Q: What are the target and the starting binder?

A: The target is an enamine/imine deaminase from Actinomycetes, possibly a single domain: MLSETFSAPGAPAPAARYSPVVRRGPLLAVSGQVPFVPGRLDGPVPGFREQARAVFTHLRELLGTAGAAVSDVLMVRIYLAREEDFAAMNELFDEVFGEVAPARTTIWVQLPGGLLIEADVLAVVGA

The binder is a 90-residue minibinder: GAKEELKEGYEYFRGRFEEAKEKGASAESLTTVAAPFELYVGIAKNKYEEEYGDELEELLEKLEEFWDNKEKDVDLLEEILDLYEELLLN

Predicted complex (target, then binder):
């Protein structure tokens, strides 16, 4: 079975052998996105809202590279570092996904280097 | 140095902004530029707070205004990028 793979402009190279986006038939999976910026700027990441907006934007861009839209999203998985970010996450999630209302799982985990959020999606295209 | 690093970011985000304008400057296209740009400016402010902290904070304050409107203001985002450019020219 042949799968198609996609990447976003400005994204860092993968640290291992995986793809940012994989499509197989109508199914499309987007690998976990963290807050990243283009170029070589390295410094302390800012607060939760800036990080979360960037993550949701990365997801939207990657969906677009594969010919999909937010409206195609079936499932979102959200990984948070801090319990206090849940309310802000829900606000920003609703701004992006509120009309679609996809399935969602939220868990709390350790994230490296000041990162407060990571997220991935599963989408169905052409249905 | 700081200025050269920030200039690389400016050129990237200005290019993304011009592309969004060419495509009609929809709210989605503008937020696709603004979100990673805000993250970039935030990292830059934390890294270069002593050198550029006040100037970068002004950009972040204007970005808050950009987010506060349901209709995303293309002229405001351009103004923010123009202010960023001014920071680099001096």
């Amino acid at each position: 079975m042949l799968s198609e793979t996609f990447s976003a402009p400005g994204a860092p190279a993968p640290a291992a052998r995986y793809s940012p986006v994989v499509r197989r038939g109508p199914l499309l999976a987007v690998s976990g996105q963290v807050p990243f910026v283009p170029g070589r700027l390295d410094g302390p990441v800012p607060g939760f809202r800036e990080q979360a907006r960037a993550v949701f934007t990365h997801l939207r861009e990657l969906l677009g590279t594969a010919g999909a839209a937010v409206s195609d999203v079936l499932m979102v998985r959200i990984y948070l570092a801090r319990e206090e970010d849940f309310a802000a996450m829900n606000e920003l999630f609703d701004e992006v996904f509120g009309e679609v209302a996809p399935a969602r799982t939220t868990i709390w985990v350790q994230l490296p280097g000041g990162l407060l959020i990571e997220a991935d999606v599963l989408a169905v295209v052409g249905a | 140095g700081a200025k050269e690093e920030l200039k690389e970011g400016y050129e990237y985000f200005r290019g993304r902004f011009e592309e969004a304008k060419e495509k009609g400057a929809s709210a989605e296209s503008l937020t696709t530029v603004a979100a990673p740009f805000e993250l970039y400016v935030g990292i830059a402010k934390n890294k270069y707070e002593e050198e550029y902290g006040d100037e970068l904070e002004e950009l972040l304050e204007k970005l808050e205004e950009f987010w506060d409107n349901k209709e995303k203001d293309v002229d405001l985002l351009e103004e923010i990028l123009d202010l960023y450019e001014e920071l680099l020219l001096n």

Q: Where do they meet?

A: The binder's first two helices face a target loop, P35 to P46, and a target helix carrying E50, R53, T57, R60 and E61. All structures and binding effects here are model predictions, and experiments might disagree.

Q: The first trial swaps E5Q, N46E and W67I into the binder. What happens?

A: Binder E5 and N46 hydrogen-bond to the target backbone at L41 and P44, respectively, while W67 rests on target R53. The predicted effect is strongly negative. No reliable pose emerges, and blame cannot be assigned to one swap. The starting design remains the parent sequence, the one each trial is built on and compared with.

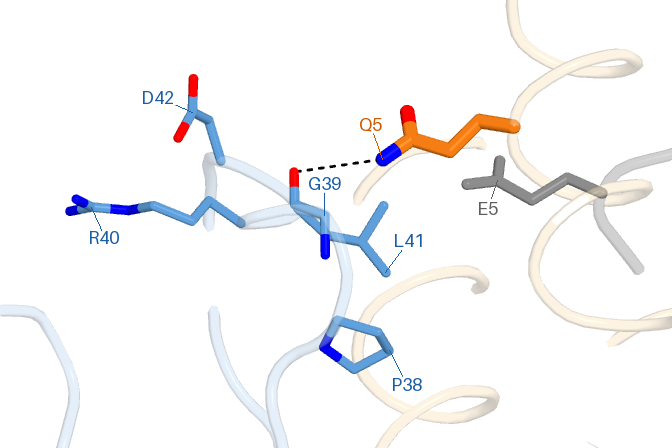
E5Q beside target R40, L41 and D42, with the old side chain gray, the new one orange and target residues blue. The close-ups each come from a single predicted structure, whose polar contacts are dashed; the text follows the consensus of the predictions, so the two can differ.

Q: What about Y12E, L39A and I43V?

A: Binder Y12 touches target P38, L39 nestles among target P35, F36, V37, P46, E50, Q51 and A54, and I43 meets target V37, L41, G43 and V45. This variant is predicted to bind more weakly. Binder E12 has no lasting contact, A39 reaches only target V45, and V43 loses target G43. Nearby backbone hydrogen bonds also go. Reduced nonpolar packing is a plausible cause.

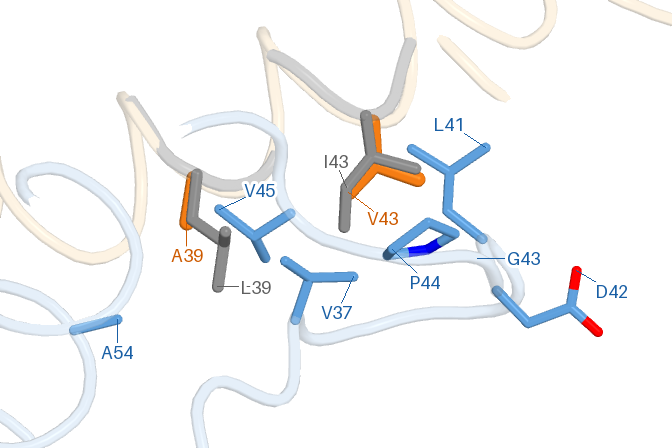
I43V and L39A with target V37, L41, V45 and A54.

Q: And R16Q, L39Q and Y40F?

A: Binder R16 forms a salt bridge with target E61, L39 occupies that pocket between loop and helix, and Y40 lies against target V37 and L41. The combination is predicted to be very damaging, leaving no dependable pose. Burying a polar glutamine may be costly, though its effect is not isolated.

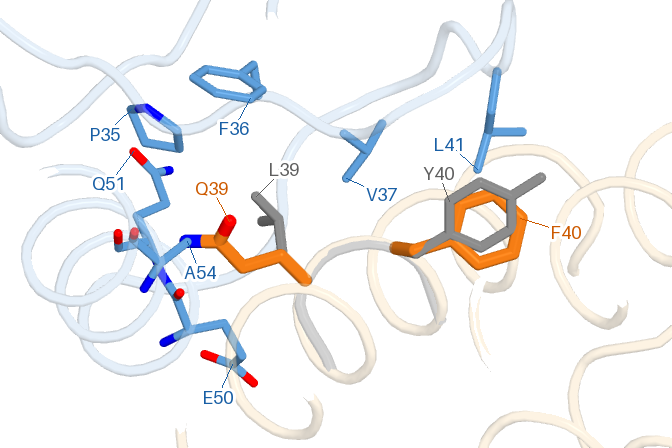
L39Q and Y40F, laid onto the earlier design's pose, with target F36, V37, L41 and A54.

Q: How does I43L fare alone?

A: Binder I43 sits against target V37, L41, G43 and V45. With leucine, the design is predicted to bind far more weakly. The new side chain trades target G43 for P46, and binder K47 loses its hydrogen bond to the target D42 backbone. Leucine branches farther from the backbone than isoleucine, which may fit this loop poorly.

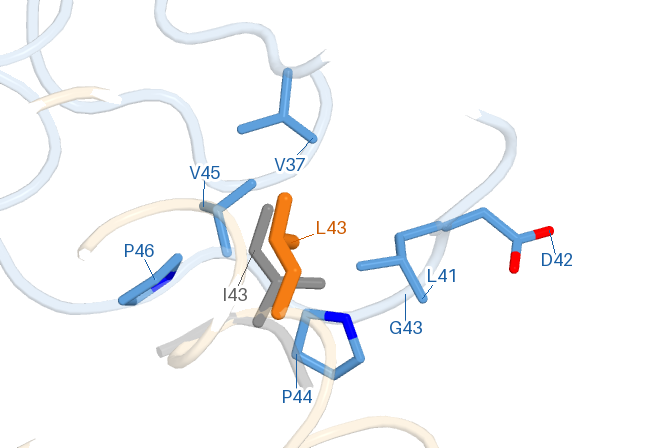
I43L with target V37, L41, G43, V45 and P46.

Q: What does A35F do?

A: Binder A35 lies against R53 and T57 on the target helix. The swap is predicted to be severely damaging. The binder has no convincing placement, perhaps because the helices approach too closely to admit a ring.

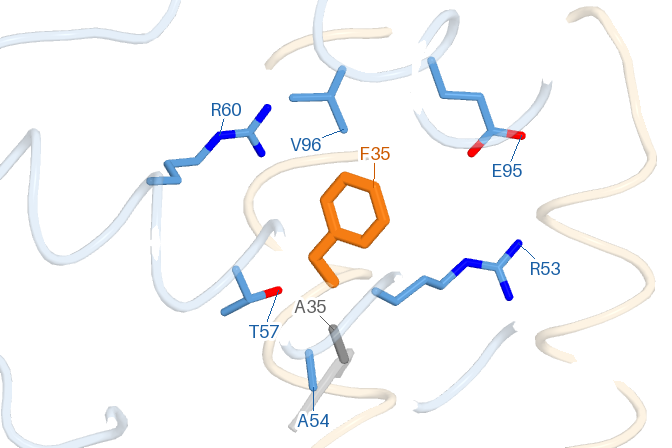
A35F with target R53, A54 and T57.

Q: And F13Y?

A: Binder F13 contacts target P38. The predicted effect is negative. Tyrosine only grazes target V37 and P38, suggesting that its added hydroxyl disturbs the fit of ring against proline.

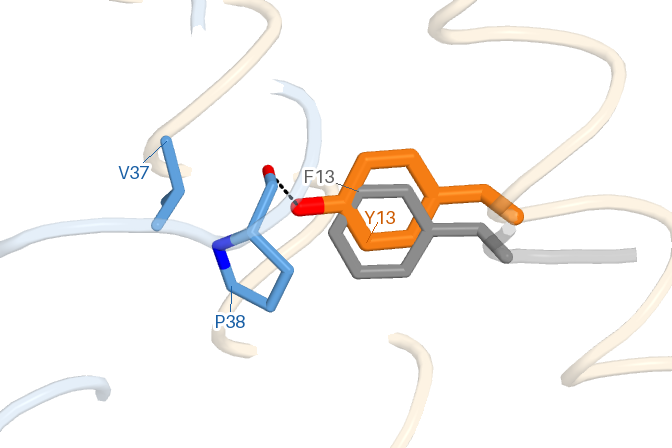
F13Y with target V37 and P38.

Q: What comes of E28S, T32N and I43K?

A: Binder E28 leans on target R60, T32 on target T57 and E61, and I43 on the target loop. Much weaker binding is predicted. Binder S28 hardly reaches R60, although N32 hydrogen-bonds to it and K43 bonds to the target L41 backbone. Binder K47 again loses its backbone bond. The new bonds may not repay placing a charge among nonpolar residues, but the swaps cannot be separated.

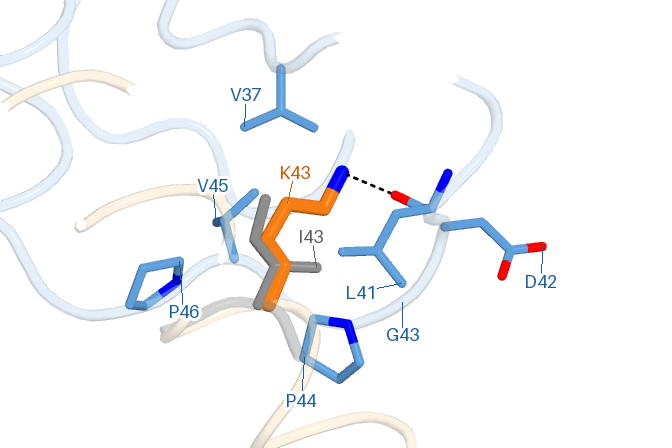
I43K with target V37, L41, D42 and V45.

Q: What about E5D?

A: Binder E5 touches target L41 and hydrogen-bonds to its backbone. The swap is predicted to be advantageous, and this design becomes the parent sequence. Aspartate keeps the contact without the bond, while binder E8 now meets target G39 and bonds to the target R40 backbone. The shorter side chain may let the loop settle against E8.

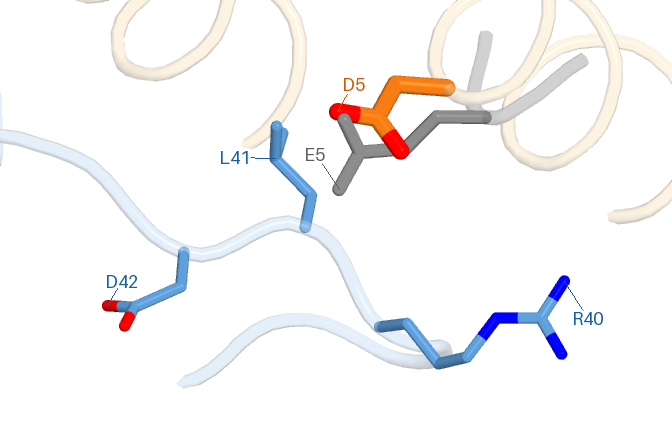
E5D with target R40, L41 and D42.

Q: How does A44S turn out?

A: Binder A44 just brushes target L41. The predicted effect is strongly negative. Binder S44, Y40 and D5 all engage target R40, but D5 leaves target L41 and E8 loses its new contacts. The hydroxyl seems to draw the arginine into another arrangement, at the expense of the existing fit.

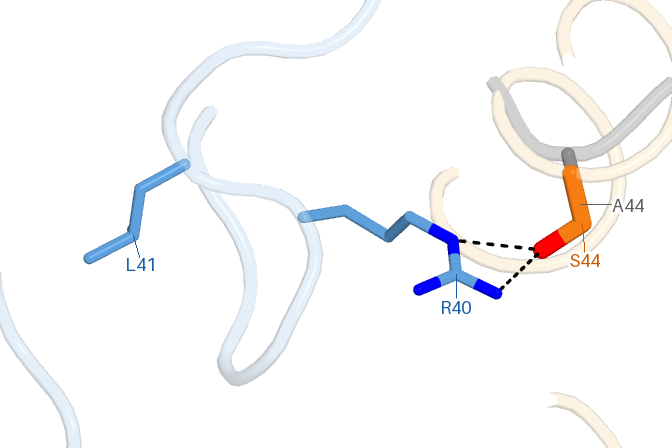
A44S with target R40 and L41.

Q: And R16M, L39Y and I43V together?

A: Binder R16 pairs with target E61, L39 occupies the pocket, and I43 rests on the loop. This design is predicted to bind more tightly, so all three swaps join the parent sequence. Binder M16 has no stable contact, Y39 keeps leucine's partners, and V43 exchanges target V45 for P46. The backbone of binder E28 gains a hydrogen bond to target R60. Tyrosine may fill the pocket better while valine makes room. No swap earns sole credit, and I43V also appeared in a variant predicted to bind more weakly.

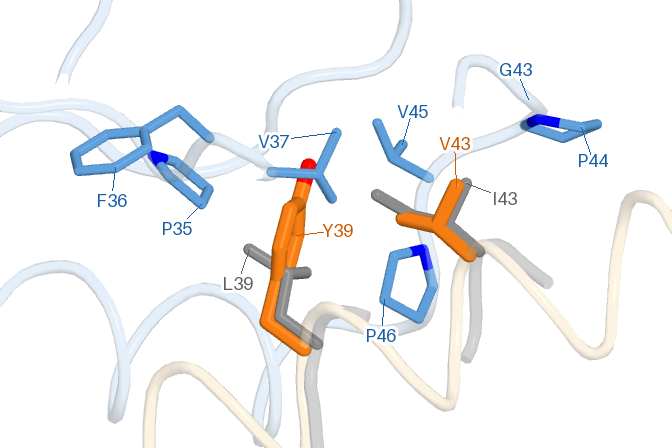
L39Y and I43V with target P35, F36, V37, G43 and P46.

Q: What happens with F13M, Y39I and K47H?

A: Binder F13 touches target P38, Y39 fills the pocket, and K47 lies along target D42 and G43, bonding to the D42 backbone. The trio is predicted to be highly damaging. No trustworthy pose remains. Losing aromatic packing and lysine's reach could both matter.

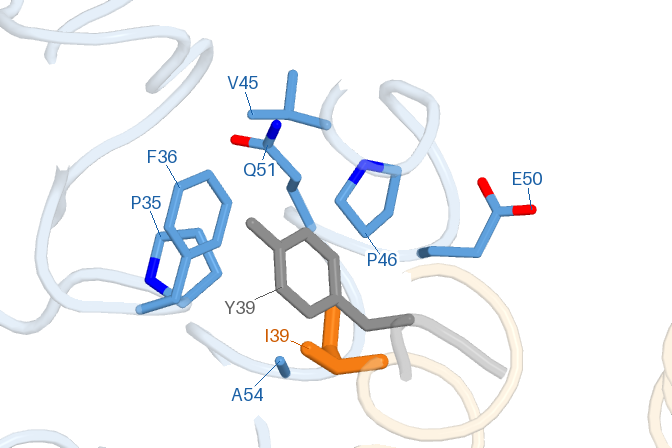
Y39I with target P35, F36, P46, Q51 and A54.

Q: What about E38V?

A: Binder E38 forms a salt bridge with target R53 but also sits against the like-charged target E50. Valine is predicted to weaken binding greatly, and its pose is uncertain. The salt bridge probably outweighs any repulsion.

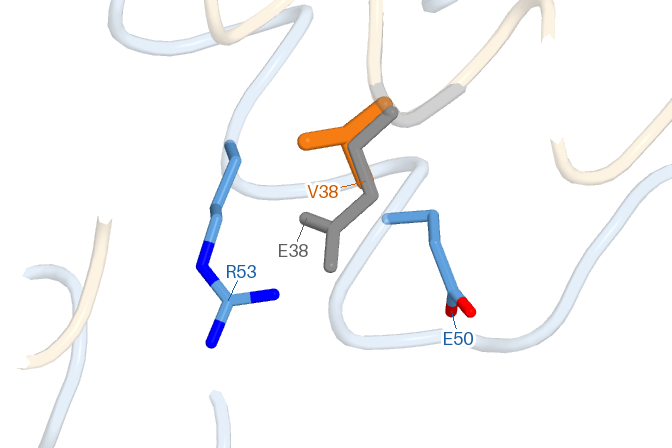
E38V with target E50 and R53.

Q: And E28L?

A: Binder E28 holds target R60 through packing, a salt bridge and a backbone hydrogen bond. The predicted effect is sharply negative. Leucine keeps only the packing, and the distant binder E8 loses its hold on target G39 and R40. The charge pair may help position the whole binder.

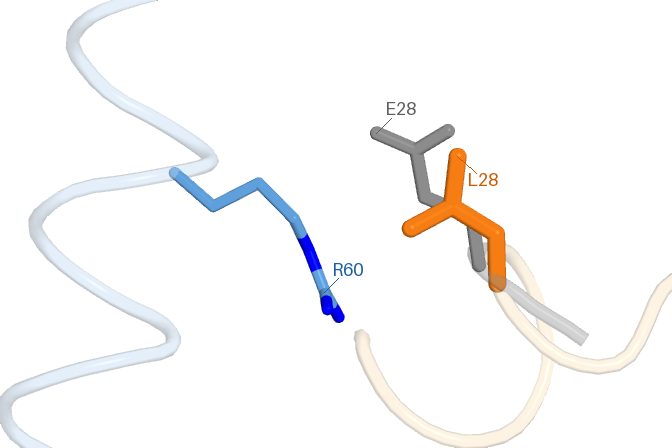
E28L with target R60.

Q: How do E4D, E8T and N46D fare?

A: Binder E4 skims target R40, E8 makes a salt bridge and hydrogen bond with it, and N46 bonds to the target backbone at P44 and V45. This variant is predicted to bind much more weakly, with no credible pose. Threonine cannot form the salt bridge, and aspartate lacks asparagine's hydrogen-bond donor, so either could contribute.

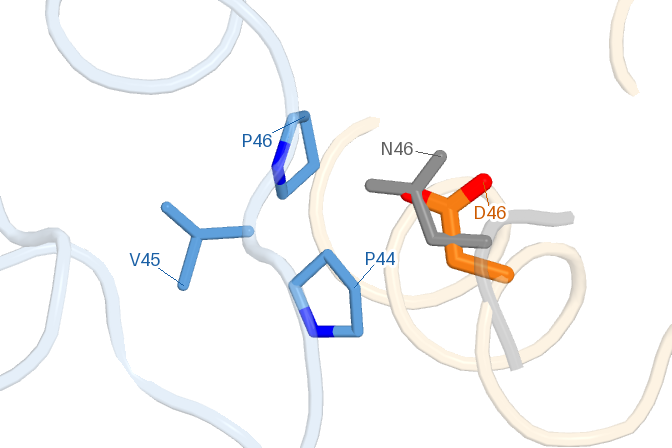
N46D with target P44, V45 and P46.

Q: What do D5I, E38Y and A44V do?

A: Binder D5 touches target L41, A44 barely reaches it, and E38 contacts target E50 and R53. Together the swaps are predicted to be very damaging. Binder I5 and V44 both pack against L41, while Y38 meets E50 without pairing with R53. The missing salt bridge would fit the E38V result, though the other swaps may share the blame.

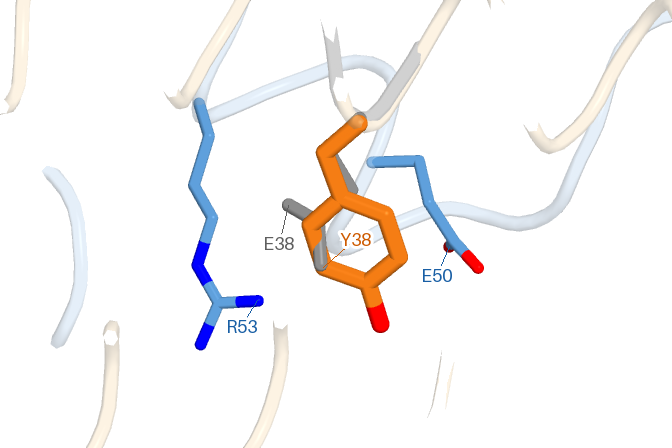
E38Y with target E50 and R53.

Q: And E4Q, E28L and Y40G?

A: Binder E4 grazes target R40, E28 pairs with target R60, and Y40 covers target V37, P38 and L41. The predicted effect is negative and large. Binder Q4 makes no persistent contact, L28 merely packs, G40 scarcely reaches the loop, and E8 leaves target G39. E28L alone was predicted to be very damaging, so the cost of removing the ring is unclear.

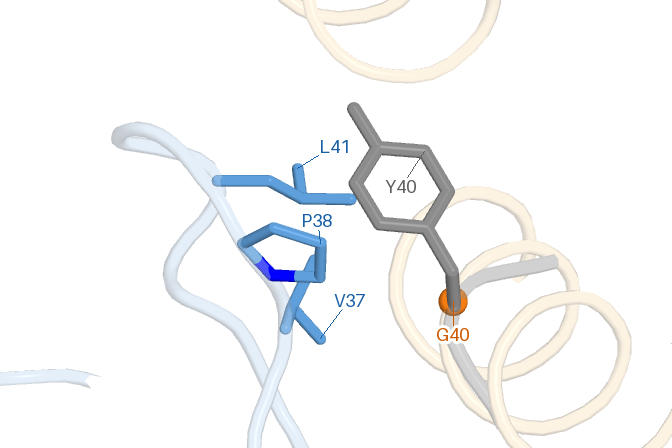
Y40G with target V37, P38 and L41.

Q: Which design comes out best overall?

A: The one carrying E5D, R16M, L39Y and I43V, which has a confidently modelled interface and is predicted to bind more tightly than the start: GAKEDLKEGYEYFRGMFEEAKEKGASAESLTTVAAPFEYYVGVAKNKYEEEYGDELEELLEKLEEFWDNKEKDVDLLEEILDLYEELLLN

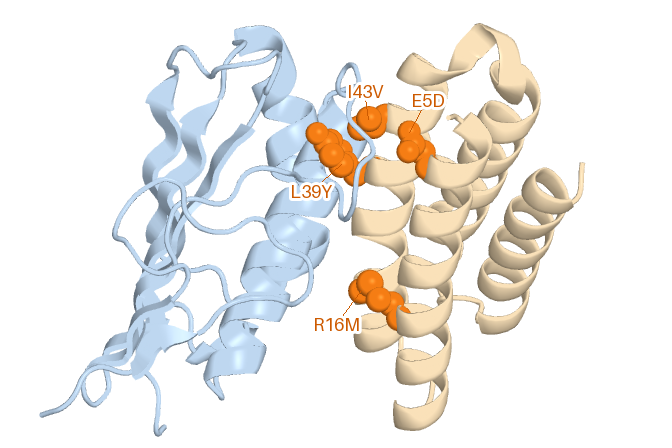
The final complex, target pale blue and binder pale orange, with side chains that differ from the start as orange spheres.

Q: What does this target want from a binder?

A: The predictions favor a closely fitted nonpolar center with polar contacts around it. In the binder, that means tyrosine at 39 in the pocket by target F36 and A54, paired with valine at 43, although their benefit appears only jointly with R16M. Binder F13 and Y40 lay rings against the loop around target P38, and alanine suits the close approaches at binder 35 and 44.

Around that center, the predictions favor glutamates at binder 28 and 38 facing target R60 and R53, and a short aspartate at 5, with binder E8 engaging target R40. Binder N46 and K47 bond to the loop's backbone, though neither was changed alone. The salt bridge to target E61 appears dispensable.

They argue against bulk at binder 35, leucine at 43, an added hydroxyl at 13 or 44, and nonpolar replacements at 28 or 38. New hydrogen bonds are no guarantee of a predicted gain when existing contacts are lost to make them.